Supplementary Note: Sequential variants of a minibinder against a YjbQ family protein

The target is a YjbQ family protein from the Terrabacteria group. The starting design is a 93-residue helical minibinder. Every structure and every outcome below is a structure prediction model's opinion of the interface; nothing here has been measured at the bench.

Target sequence: MPAAATLITTSAREQIIDITREVQSLVAGMLDGAGIVCISVPHCTCAVYVNENESGLVADTISLIDRLTSGGWKHDLIDNNADSHLAATLIGSSVVLPVIDGGIELGTWQRIMLVELDGPRQRRISVTAVGDAAAGGL
Starting design sequence: QLPELTEEQIDNPNVGEVEVLVAEEMGITVAELLAKRRQVKAQAAAQGPDALERALRLNKERRAQNGRLPGESDEEWRERQVRNYLRFLSAVQ

The predicted pose of the binder on its target:
Amino acid sequence: MPAAATLITTSAREQIIDITREVQSLVAGMLDGAGIVCISVPHCTCAVYVNENESGLVADTISLIDRLTSGGWKHDLIDNNADSHLAATLIGSSVVLPVIDGGIELGTWQRIMLVELDGPRQRRISVTAVGDAAAGGL
Amino acid sequence: QLPELTEEQIDNPNVGEVEVLVAEEMGITVAELLAKRRQVKAQAAAQGPDALERALRLNKERRAQNGRLPGESDEEWRERQVRNYLRFLSAVQ
Repeated sequence: MPAAATLITTSAREQIIDITREVQSLVAGMLDGAGIVCISVPHCTCAVYVNENESGLVADTISLIDRLTSGGWKHDLIDNNADSHLAATLIGSSVVLPVIDGGIELGTWQRIMLVELDGPRQRRISVTAVGDAAAGGL
Repeated sequence: QLPELTEEQIDNPNVGEVEVLVAEEMGITVAELLAKRRQVKAQAAAQGPDALERALRLNKERRAQNGRLPGESDEEWRERQVRNYLRFLSAVQ
């Protein structure tokens, strides 16, 4: 199975970054035809989602997550970042997308979004693809 | 510029760029810094629930300031992070 990883540097405590171009570049060398790709952030305080990259919606996404994860949390008794862990759980750490003709299939407004929840940090993005050899073998 | 992290540090959910920077400036390991951070909460808990609540709030306020301010140079950001961390580590004394 083809796999690759890259590092993205974040600069704020919370930050959303459109990583679509970076991920599509990694995938372009992985498959010759159809398949699926898993895009994952192997971190407890970072997340990934697919939606529109519009500045108001990005700000609303951060505001919503902040509201949902505010509070006194038991994890803060031993560490200091429970809100970041909970946000990562709510959003998720991976997305699975179709690959057609060596490229990730996205709707017109869909972007792959990295969510920094406890920055500034370096964050690993991992991409693993599985090709559909049956599509080529019909 | 943010400090360079090792692969092990990148994987650790308790370590960000600020922890690496502050440990370096204090001349201690990141593990030693994290231990000092945990000691603040343990000391506050021993004083009572009000002291613990204050320590938890101060740590959240410190984390909220980890990002760079508009127009802040690398050196200004580094100095502010060290100052903020030392203030937090002294909070129970």

As modelled, the binder's first loops and the start of helix 2 lie along target strand residues 121 to 124 and the neighboring Pro120. There, binder Glu7 and Asp11 form salt bridges with target Arg124, while the binder's Asn12, Pro13 and Val15 make backbone hydrogen bonds to target Arg121. Helices 3 and 4 cover a more acidic region, where binder Arg38, Lys60 and Arg63 pair with target Asp79, Asp76, and Asp83 and Asp118, respectively. Each variant is compared with the current lead, which at first is this design.

1. The first variant combines Asp11 to Lys, Arg37 to His and Arg63 to Tyr. Asp11, in helix 1, pairs with target Arg124; Arg37, in helix 3, lightly touches target Asn80; Arg63, in helix 4, reaches target Asn80, Asn81, Asp83, Ser84 and Asp118. According to the prediction, this variant binds the target worse than the current lead, which is retained. The model does not place the new side chains reliably. A plausible contributor is Lys11, which puts positive charge where an acid had faced target Arg124, but the three mutations are not separated.

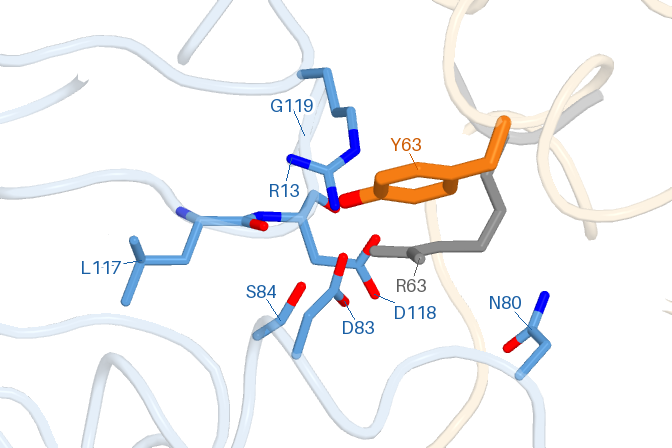
Close-up of Arg63 to Tyr laid onto the earlier design's pose, with the old side chain gray, the new one orange and target residues, including Asn80, Asp83 and Asp118, blue. Each close-up shows one of several predicted models, with close polar atoms joined by dashes; the description keeps to bonds found in a majority of the models.

2. The next variant carries a single mutation, Arg37 to Asn. Arg37 makes slight contact with target Asn80. Frankly, the mutant looks like a step backward in the computed ranking, and the lead stands. Asn37 has no dependable modelled position, and so light a contact explains little. Loss of a positive charge near acidic target Asp79 may matter.

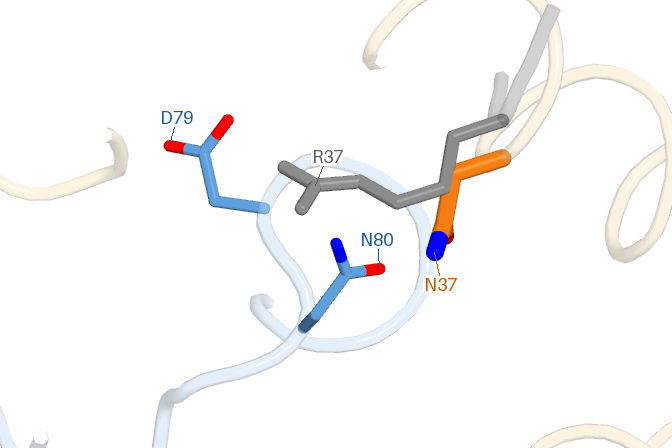
Close-up of Arg37 to Asn, with target Asp79 and Asn80.

3. This variant pairs Asn14 to Ile with Ala64 to Ile. Asn14, in the loop before helix 2, lies against target Asp79; Ala64, in helix 4, grazes target Arg13. Mutant: Asn14 to Ile with Ala64 to Ile; predicted classification: affinity-reducing. The lead is unchanged. Neither isoleucine is placed with confidence. Both add nonpolar bulk beside charged target residues, a likely mismatch, though the pair cannot be apportioned.

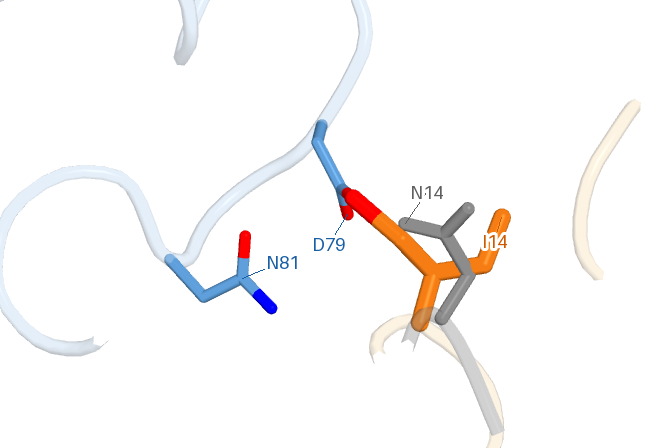
Close-up of Asn14 to Ile, with target Asp79 and Asn81.

4. Here Leu2 to Tyr is joined by Lys60 to Glu and Arg63 to Glu. Leu2, near the N-terminus, packs against target Pro120. Lys60 pairs with target Asp76 and hydrogen-bonds to the backbone of target Gly71, while Arg63 pairs with target Asp83 and Asp118. The combination appears to impair predicted binding to the target, and the lead is kept. The new side chains are not resolved reliably. Two glutamates facing target aspartates would be expected to repel them, although Tyr2 may also contribute.

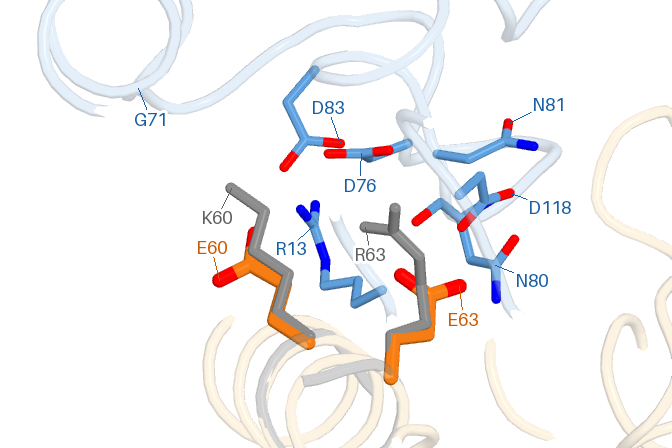
Close-up of Lys60 to Glu and Arg63 to Glu laid onto the earlier design's pose, with target Asp76, Asp83 and Asp118 among the residues drawn.

5. Gly16 to Thr and Glu17 to Tyr are introduced together where the loop enters helix 2. Gly16 lightly touches target Pro120 and Arg121. Glu17 packs on the same two residues, shares a backbone hydrogen bond with Pro120, and hydrogen-bonds through its side chain to the backbone of target Gln122. According to the prediction, this variant binds the target far better than the current lead, and it becomes the new lead. Thr16 now packs on target Gly119 and Arg121; Tyr17 keeps the Pro120 backbone bond and adds contact with target Thr9. The larger aromatic surface beside Pro120 probably helps, but the two mutations are not tested apart.

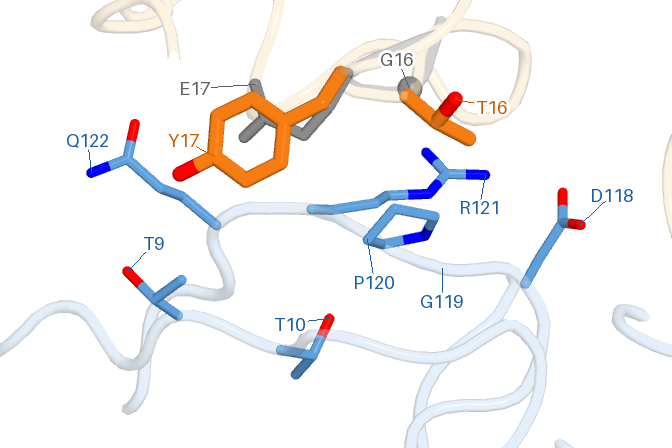
Close-up of Gly16 to Thr and Glu17 to Tyr, with target Thr9, Gly119, Pro120 and Arg121 among the residues drawn.

6. This variant holds Pro13 to Gly and Leu52 to Tyr. Pro13, in the loop after helix 1, packs on target His85 and makes backbone hydrogen bonds to target Asn81 and Arg121; Leu52, in helix 4, brushes target Leu77. Candidly, the double mutant looks like a large step backward by prediction, so the lead remains. Neither replacement has a trustworthy pose. Glycine has no side chain to cover His85, which may be part of the cause; the share due to Tyr52 is unknown.

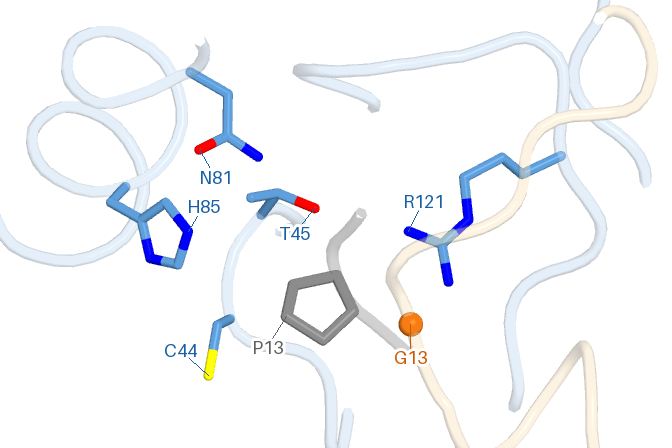
Close-up of Pro13 to Gly, with target Asn81, His85 and Arg121 among the residues drawn.

7. Asn59 to Ser is tested alone. Asn59, in helix 4, packs on target Asn80. Mutant: Asn59 to Ser; predicted classification: affinity-enhancing. It becomes the current lead. Ser59 hydrogen-bonds to Asn80, while binder Leu56 gains packing on target Leu77 and Lys60 gains contacts with target Gly71 and Asp76. A smaller polar side chain may let its neighbors sit closer.

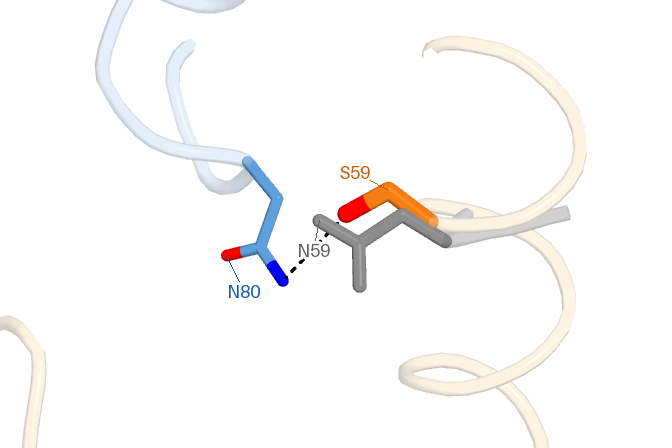
Close-up of Asn59 to Ser, with target Asn80.

8. Leu52 to Met is also tested alone; Leu52 lightly touches target Leu77. The mutation appears to have no effect on predicted binding to the target, and the lead is not replaced. Met52 packs more fully on Leu77, but Lys60 loses its packing on target Asp76. Exchanging one nonpolar side chain for another probably changes little here.

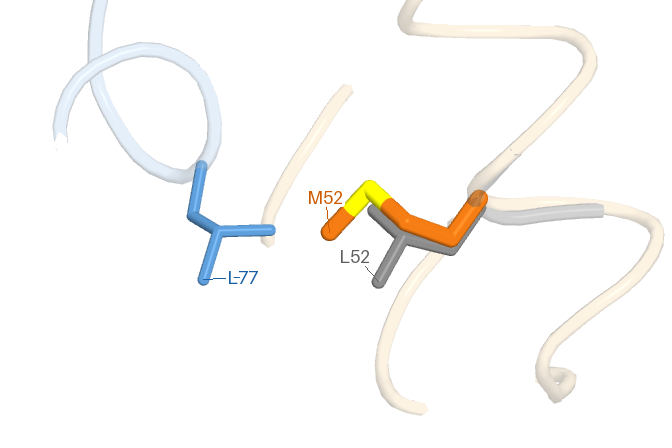
Close-up of Leu52 to Met, with target Leu77.

9. Three mutations are combined: Ile10 to Leu, Tyr17 to Glu and Lys41 to Leu. Ile10, in helix 1, packs on target Leu7 and Gln122; Tyr17 covers target Thr9, Pro120, Arg121 and Gln122; Lys41, in helix 3, hydrogen-bonds to the backbone of target Asp76 and Asp79. According to the prediction, this variant binds the target far worse than the current lead, which is retained. Leu10 shifts toward target His43 and Arg124, Glu17 keeps packing on Arg121 alone, and Leu41 packs on target Leu77. Lost aromatic surface at 17 and lost polar contact at 41 are both plausible causes.

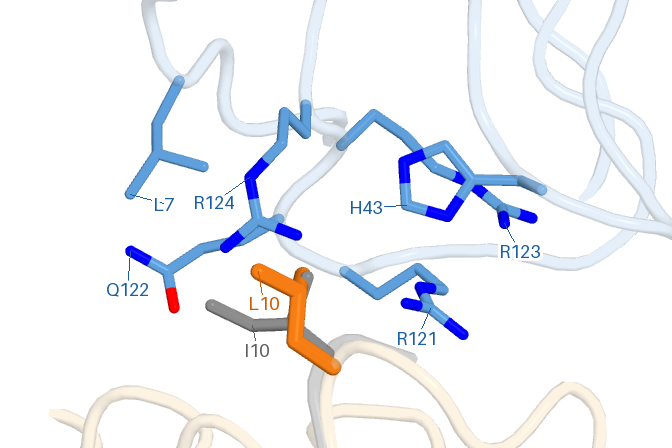
Close-up of Ile10 to Leu, with target Leu7, His43, Gln122 and Arg124 among the residues drawn.

10. Arg63 to Gln is combined with Trp77 to Tyr. Arg63 pairs with target Asp83 and Asp118 and also contacts target Asn80, Asn81 and Ser84; Trp77, in helix 5, packs on target Pro120. All told, the double mutant looks like a wash in the prediction, and the lead stays. Gln63 gives up the salt bridges yet still hydrogen-bonds to Asn80, and Tyr77 merely grazes Pro120. The contacts do not clearly explain why these losses cost so little; a neutral polar residue at 63 may be tolerated.

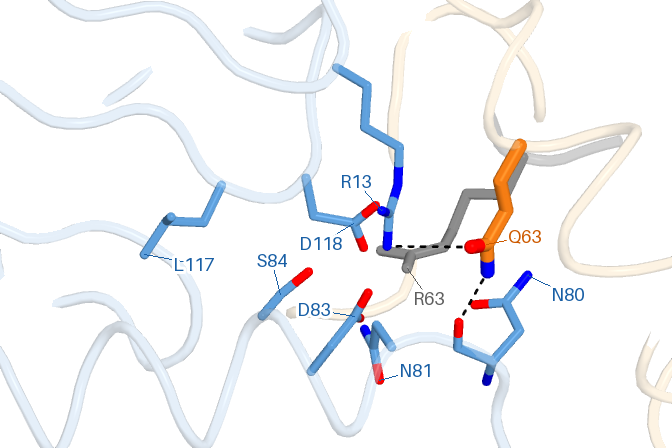
Close-up of Arg63 to Gln, with target Asn80, Asp83 and Asp118 among the residues drawn.

11. This variant unites Leu2 to Phe, Glu7 to Arg and Ser59 to Asn. Leu2 lightly touches target Thr9, Glu7 lies near target Arg124, and Ser59 hydrogen-bonds to target Asn80. Mutant: Leu2 to Phe, Glu7 to Arg, Ser59 to Asn; predicted classification: affinity-reducing. The lead is unchanged. Phe2 gains packing on target Thr9, Ser11 and Pro120, but Arg7 faces Arg124, Asn59 only packs on Asn80, and Lys60 loses its salt bridge with target Asp76. Like charges at Arg124 are one probable cost among three changes.

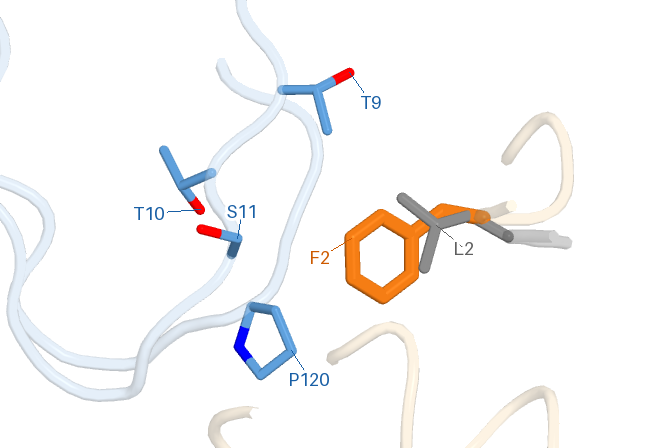
Close-up of Leu2 to Phe, with target Thr9, Ser11 and Pro120 among the residues drawn.

12. Ile10 to Leu returns, now with Val18 to Pro and Met26 to Leu. Ile10 packs on target Leu7 and Gln122, Val18 in helix 2 touches target Pro120 lightly, and Met26 has no steady target contact. The combination appears to improve predicted binding to the target and becomes the current lead. Leu10 packs on target His43, Gln122 and Arg124 and gains a backbone hydrogen bond to Arg121; Pro18 packs on Pro120; Leu26 still makes no steady contact. Better nonpolar coverage by residues 10 and 18 may contribute, but no single mutation can be credited.

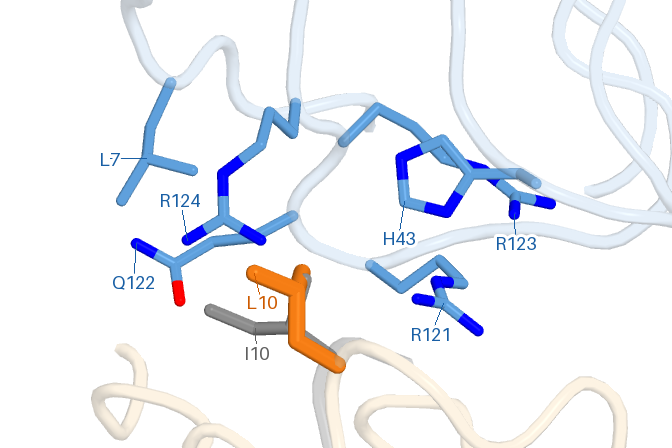
Close-up of Ile10 to Leu, with target His43, Arg121, Gln122 and Arg124 among the residues drawn.

13. Gly67 to Pro is a single change in the loop after helix 4, where Gly67 skims target Ser11, Ala12 and Pro120. According to the prediction, this variant binds the target no differently from the current lead, which is kept. Pro67 packs on Ala12, while Leu10 trades its packing on target His43 and Arg124 for contact with target Leu7, and Thr16 loses Gly119. Gains and losses probably offset each other.

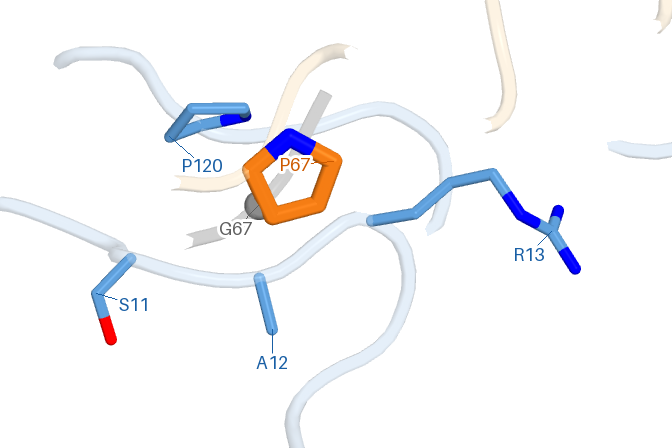
Close-up of Gly67 to Pro, with target Ser11, Ala12 and Pro120 among the residues drawn.

14. Leu5 to Gln is paired with Pro13 to Ser. Leu5, in the N-terminal loop, packs on target Arg121 and Gln122; Pro13 packs on target His85 and makes a backbone hydrogen bond to target Asn81. On balance, the double mutant looks like a step backward in the model's view, and the lead holds. Gln5 adds a side-chain hydrogen bond to the backbone of Gln122 but loses Arg121 packing; Ser13 keeps the Asn81 bond but loses His85. Reduced nonpolar contact is a reasonable explanation for the pair.

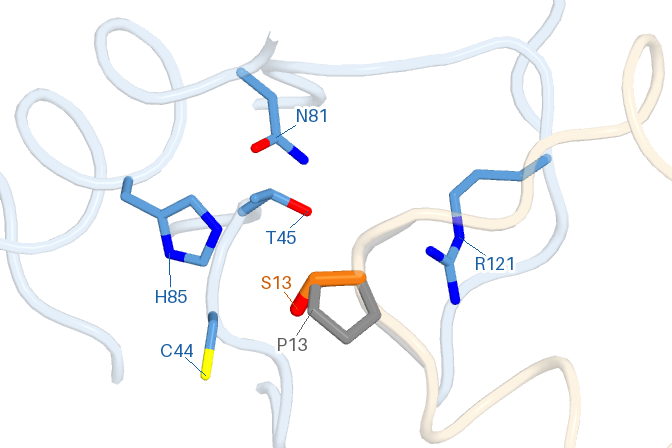
Close-up of Pro13 to Ser, with target Asn81 and His85 among the residues drawn.

15. Pro13 to Tyr is tested alone, against the same contacts with target Asn81 and His85. Mutant: Pro13 to Tyr; predicted classification: strongly affinity-reducing. The lead is retained. Tyr13 makes only glancing contact with target Cys44, Thr45, Asn81, Asp118 and Arg121, and Asn14 loses its packing on target Asp79. The side chain is probably too bulky for this spot.

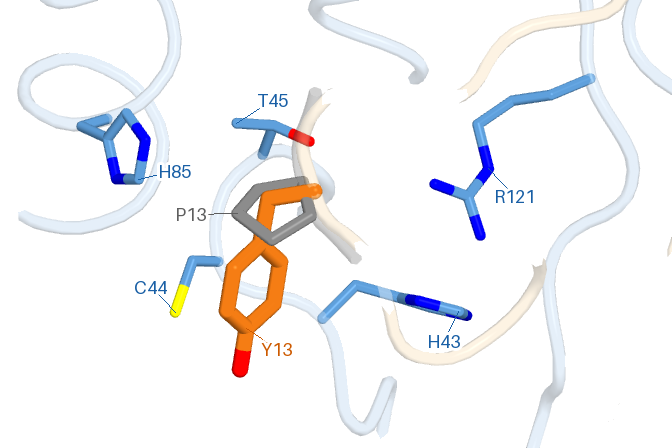
Close-up of Pro13 to Tyr, with target Cys44, Thr45, His85 and Arg121 among the residues drawn.

16. Glu7 to Asp, Gln9 to Tyr and Leu52 to Val are made together. Glu7 forms a salt bridge with target Arg124; Gln9 and Leu52 lightly touch target Arg121 and Leu77, respectively. The combination appears to impair predicted binding to the target, so the lead remains. Asp7 has no steady contact, while Tyr9 and Val52 touch as lightly as before. Aspartate is shorter than glutamate and may not reach Arg124, although the other changes are not excluded.

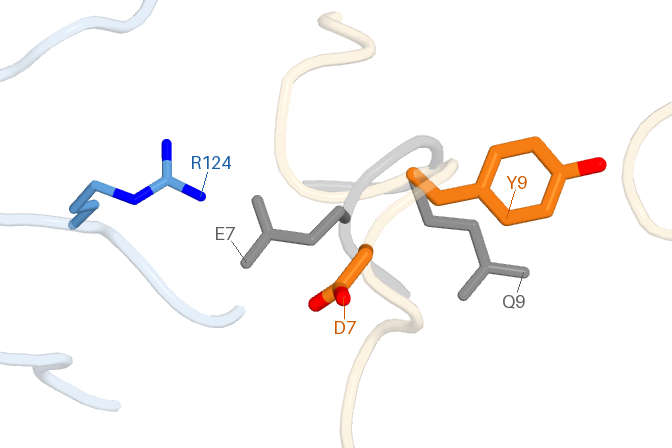
Close-up of Glu7 to Asp and Gln9 to Tyr, with target Arg124.

17. Leu10 to Thr is combined with Pro18 to Phe. Leu10 packs on target His43, Gln122 and Arg124, and Pro18 packs on target Pro120. According to the prediction, this variant binds the target far worse than the current lead, which stands. Neither new side chain is placed dependably. Threonine offers less nonpolar surface than leucine, a possible factor, but Phe18 may be equally responsible.

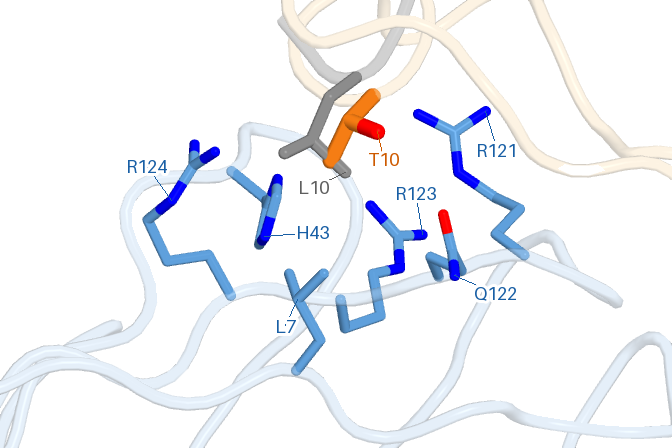
Close-up of Leu10 to Thr, with target His43, Gln122 and Arg124 among the residues drawn.

18. Leu10 to Tyr is joined by Arg38 to Asn. Leu10 has the contacts just described; Arg38, in helix 3, pairs with target Asp79 and hydrogen-bonds to the backbone of target Ile78. In plain terms, the double mutant looks like a large step backward by prediction, and the lead is unchanged. Tyr10 hydrogen-bonds to target His43 and the backbone of Arg124, and Asn38 keeps the Ile78 bond but loses the salt bridge. Glu7 also loses its pairing with Arg124. Lost charge pairing is a likely contributor, despite the new contacts at 10.

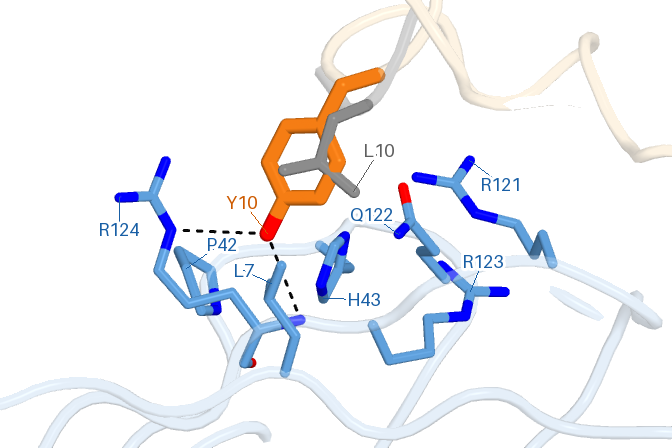
Close-up of Leu10 to Tyr, with target His43, Gln122 and Arg124 among the residues drawn.

The overall best design is the variant with Ile10 to Leu, Val18 to Pro and Met26 to Leu, built on the earlier Gly16 to Thr, Glu17 to Tyr and Asn59 to Ser. It is predicted to bind far better than the starting design.

Final design sequence: QLPELTEEQLDNPNVTYPEVLVAEELGITVAELLAKRRQVKAQAAAQGPDALERALRLSKERRAQNGRLPGESDEEWRERQVRNYLRFLSAVQ

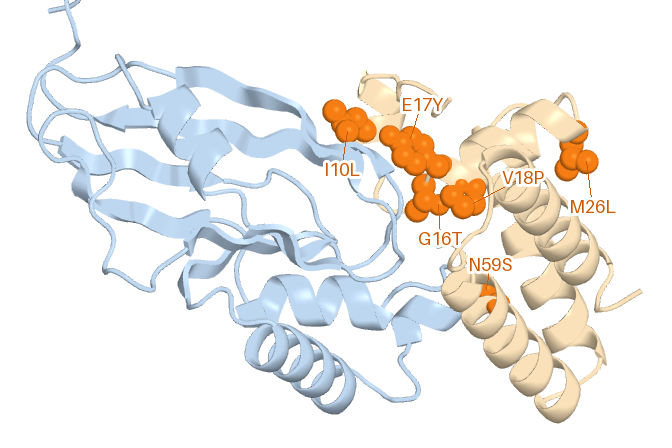
The whole final complex, with the target pale blue, the binder pale orange and the side chains that differ from the start shown as orange spheres.

The predictions favor a binder that treats this target as two surfaces. Along target Pro120 to Arg124, they favor nonpolar or aromatic side chains: leucine at 5 and 10, tyrosine at 17 and proline at 18, with threonine at 16. Support for most of these comes from combined mutations and remains provisional. Glutamate at 7 suits target Arg124; arginine there, or the shorter aspartate, appears only in weaker combinations. Proline at 13 has the firmest support, since tyrosine alone is strongly disfavored and glycine and serine also fare poorly in pairs.

Over the acidic surface around target Asp76, Asp79, Asp83 and Asp118, the predictions favor positive charge at 37, 38 and 60, and a lysine at 41. Position 63 is less strict: arginine makes the most contacts, glutamine is tolerated alongside a second change, and glutamate is best avoided. A small polar serine at 59 suits target Asn80. Positions 52 and 67 accept methionine and proline, respectively, without predicted gain. What to avoid, on this evidence, is acid facing the target's aspartates, positive charge facing Arg124, and bulk at position 13.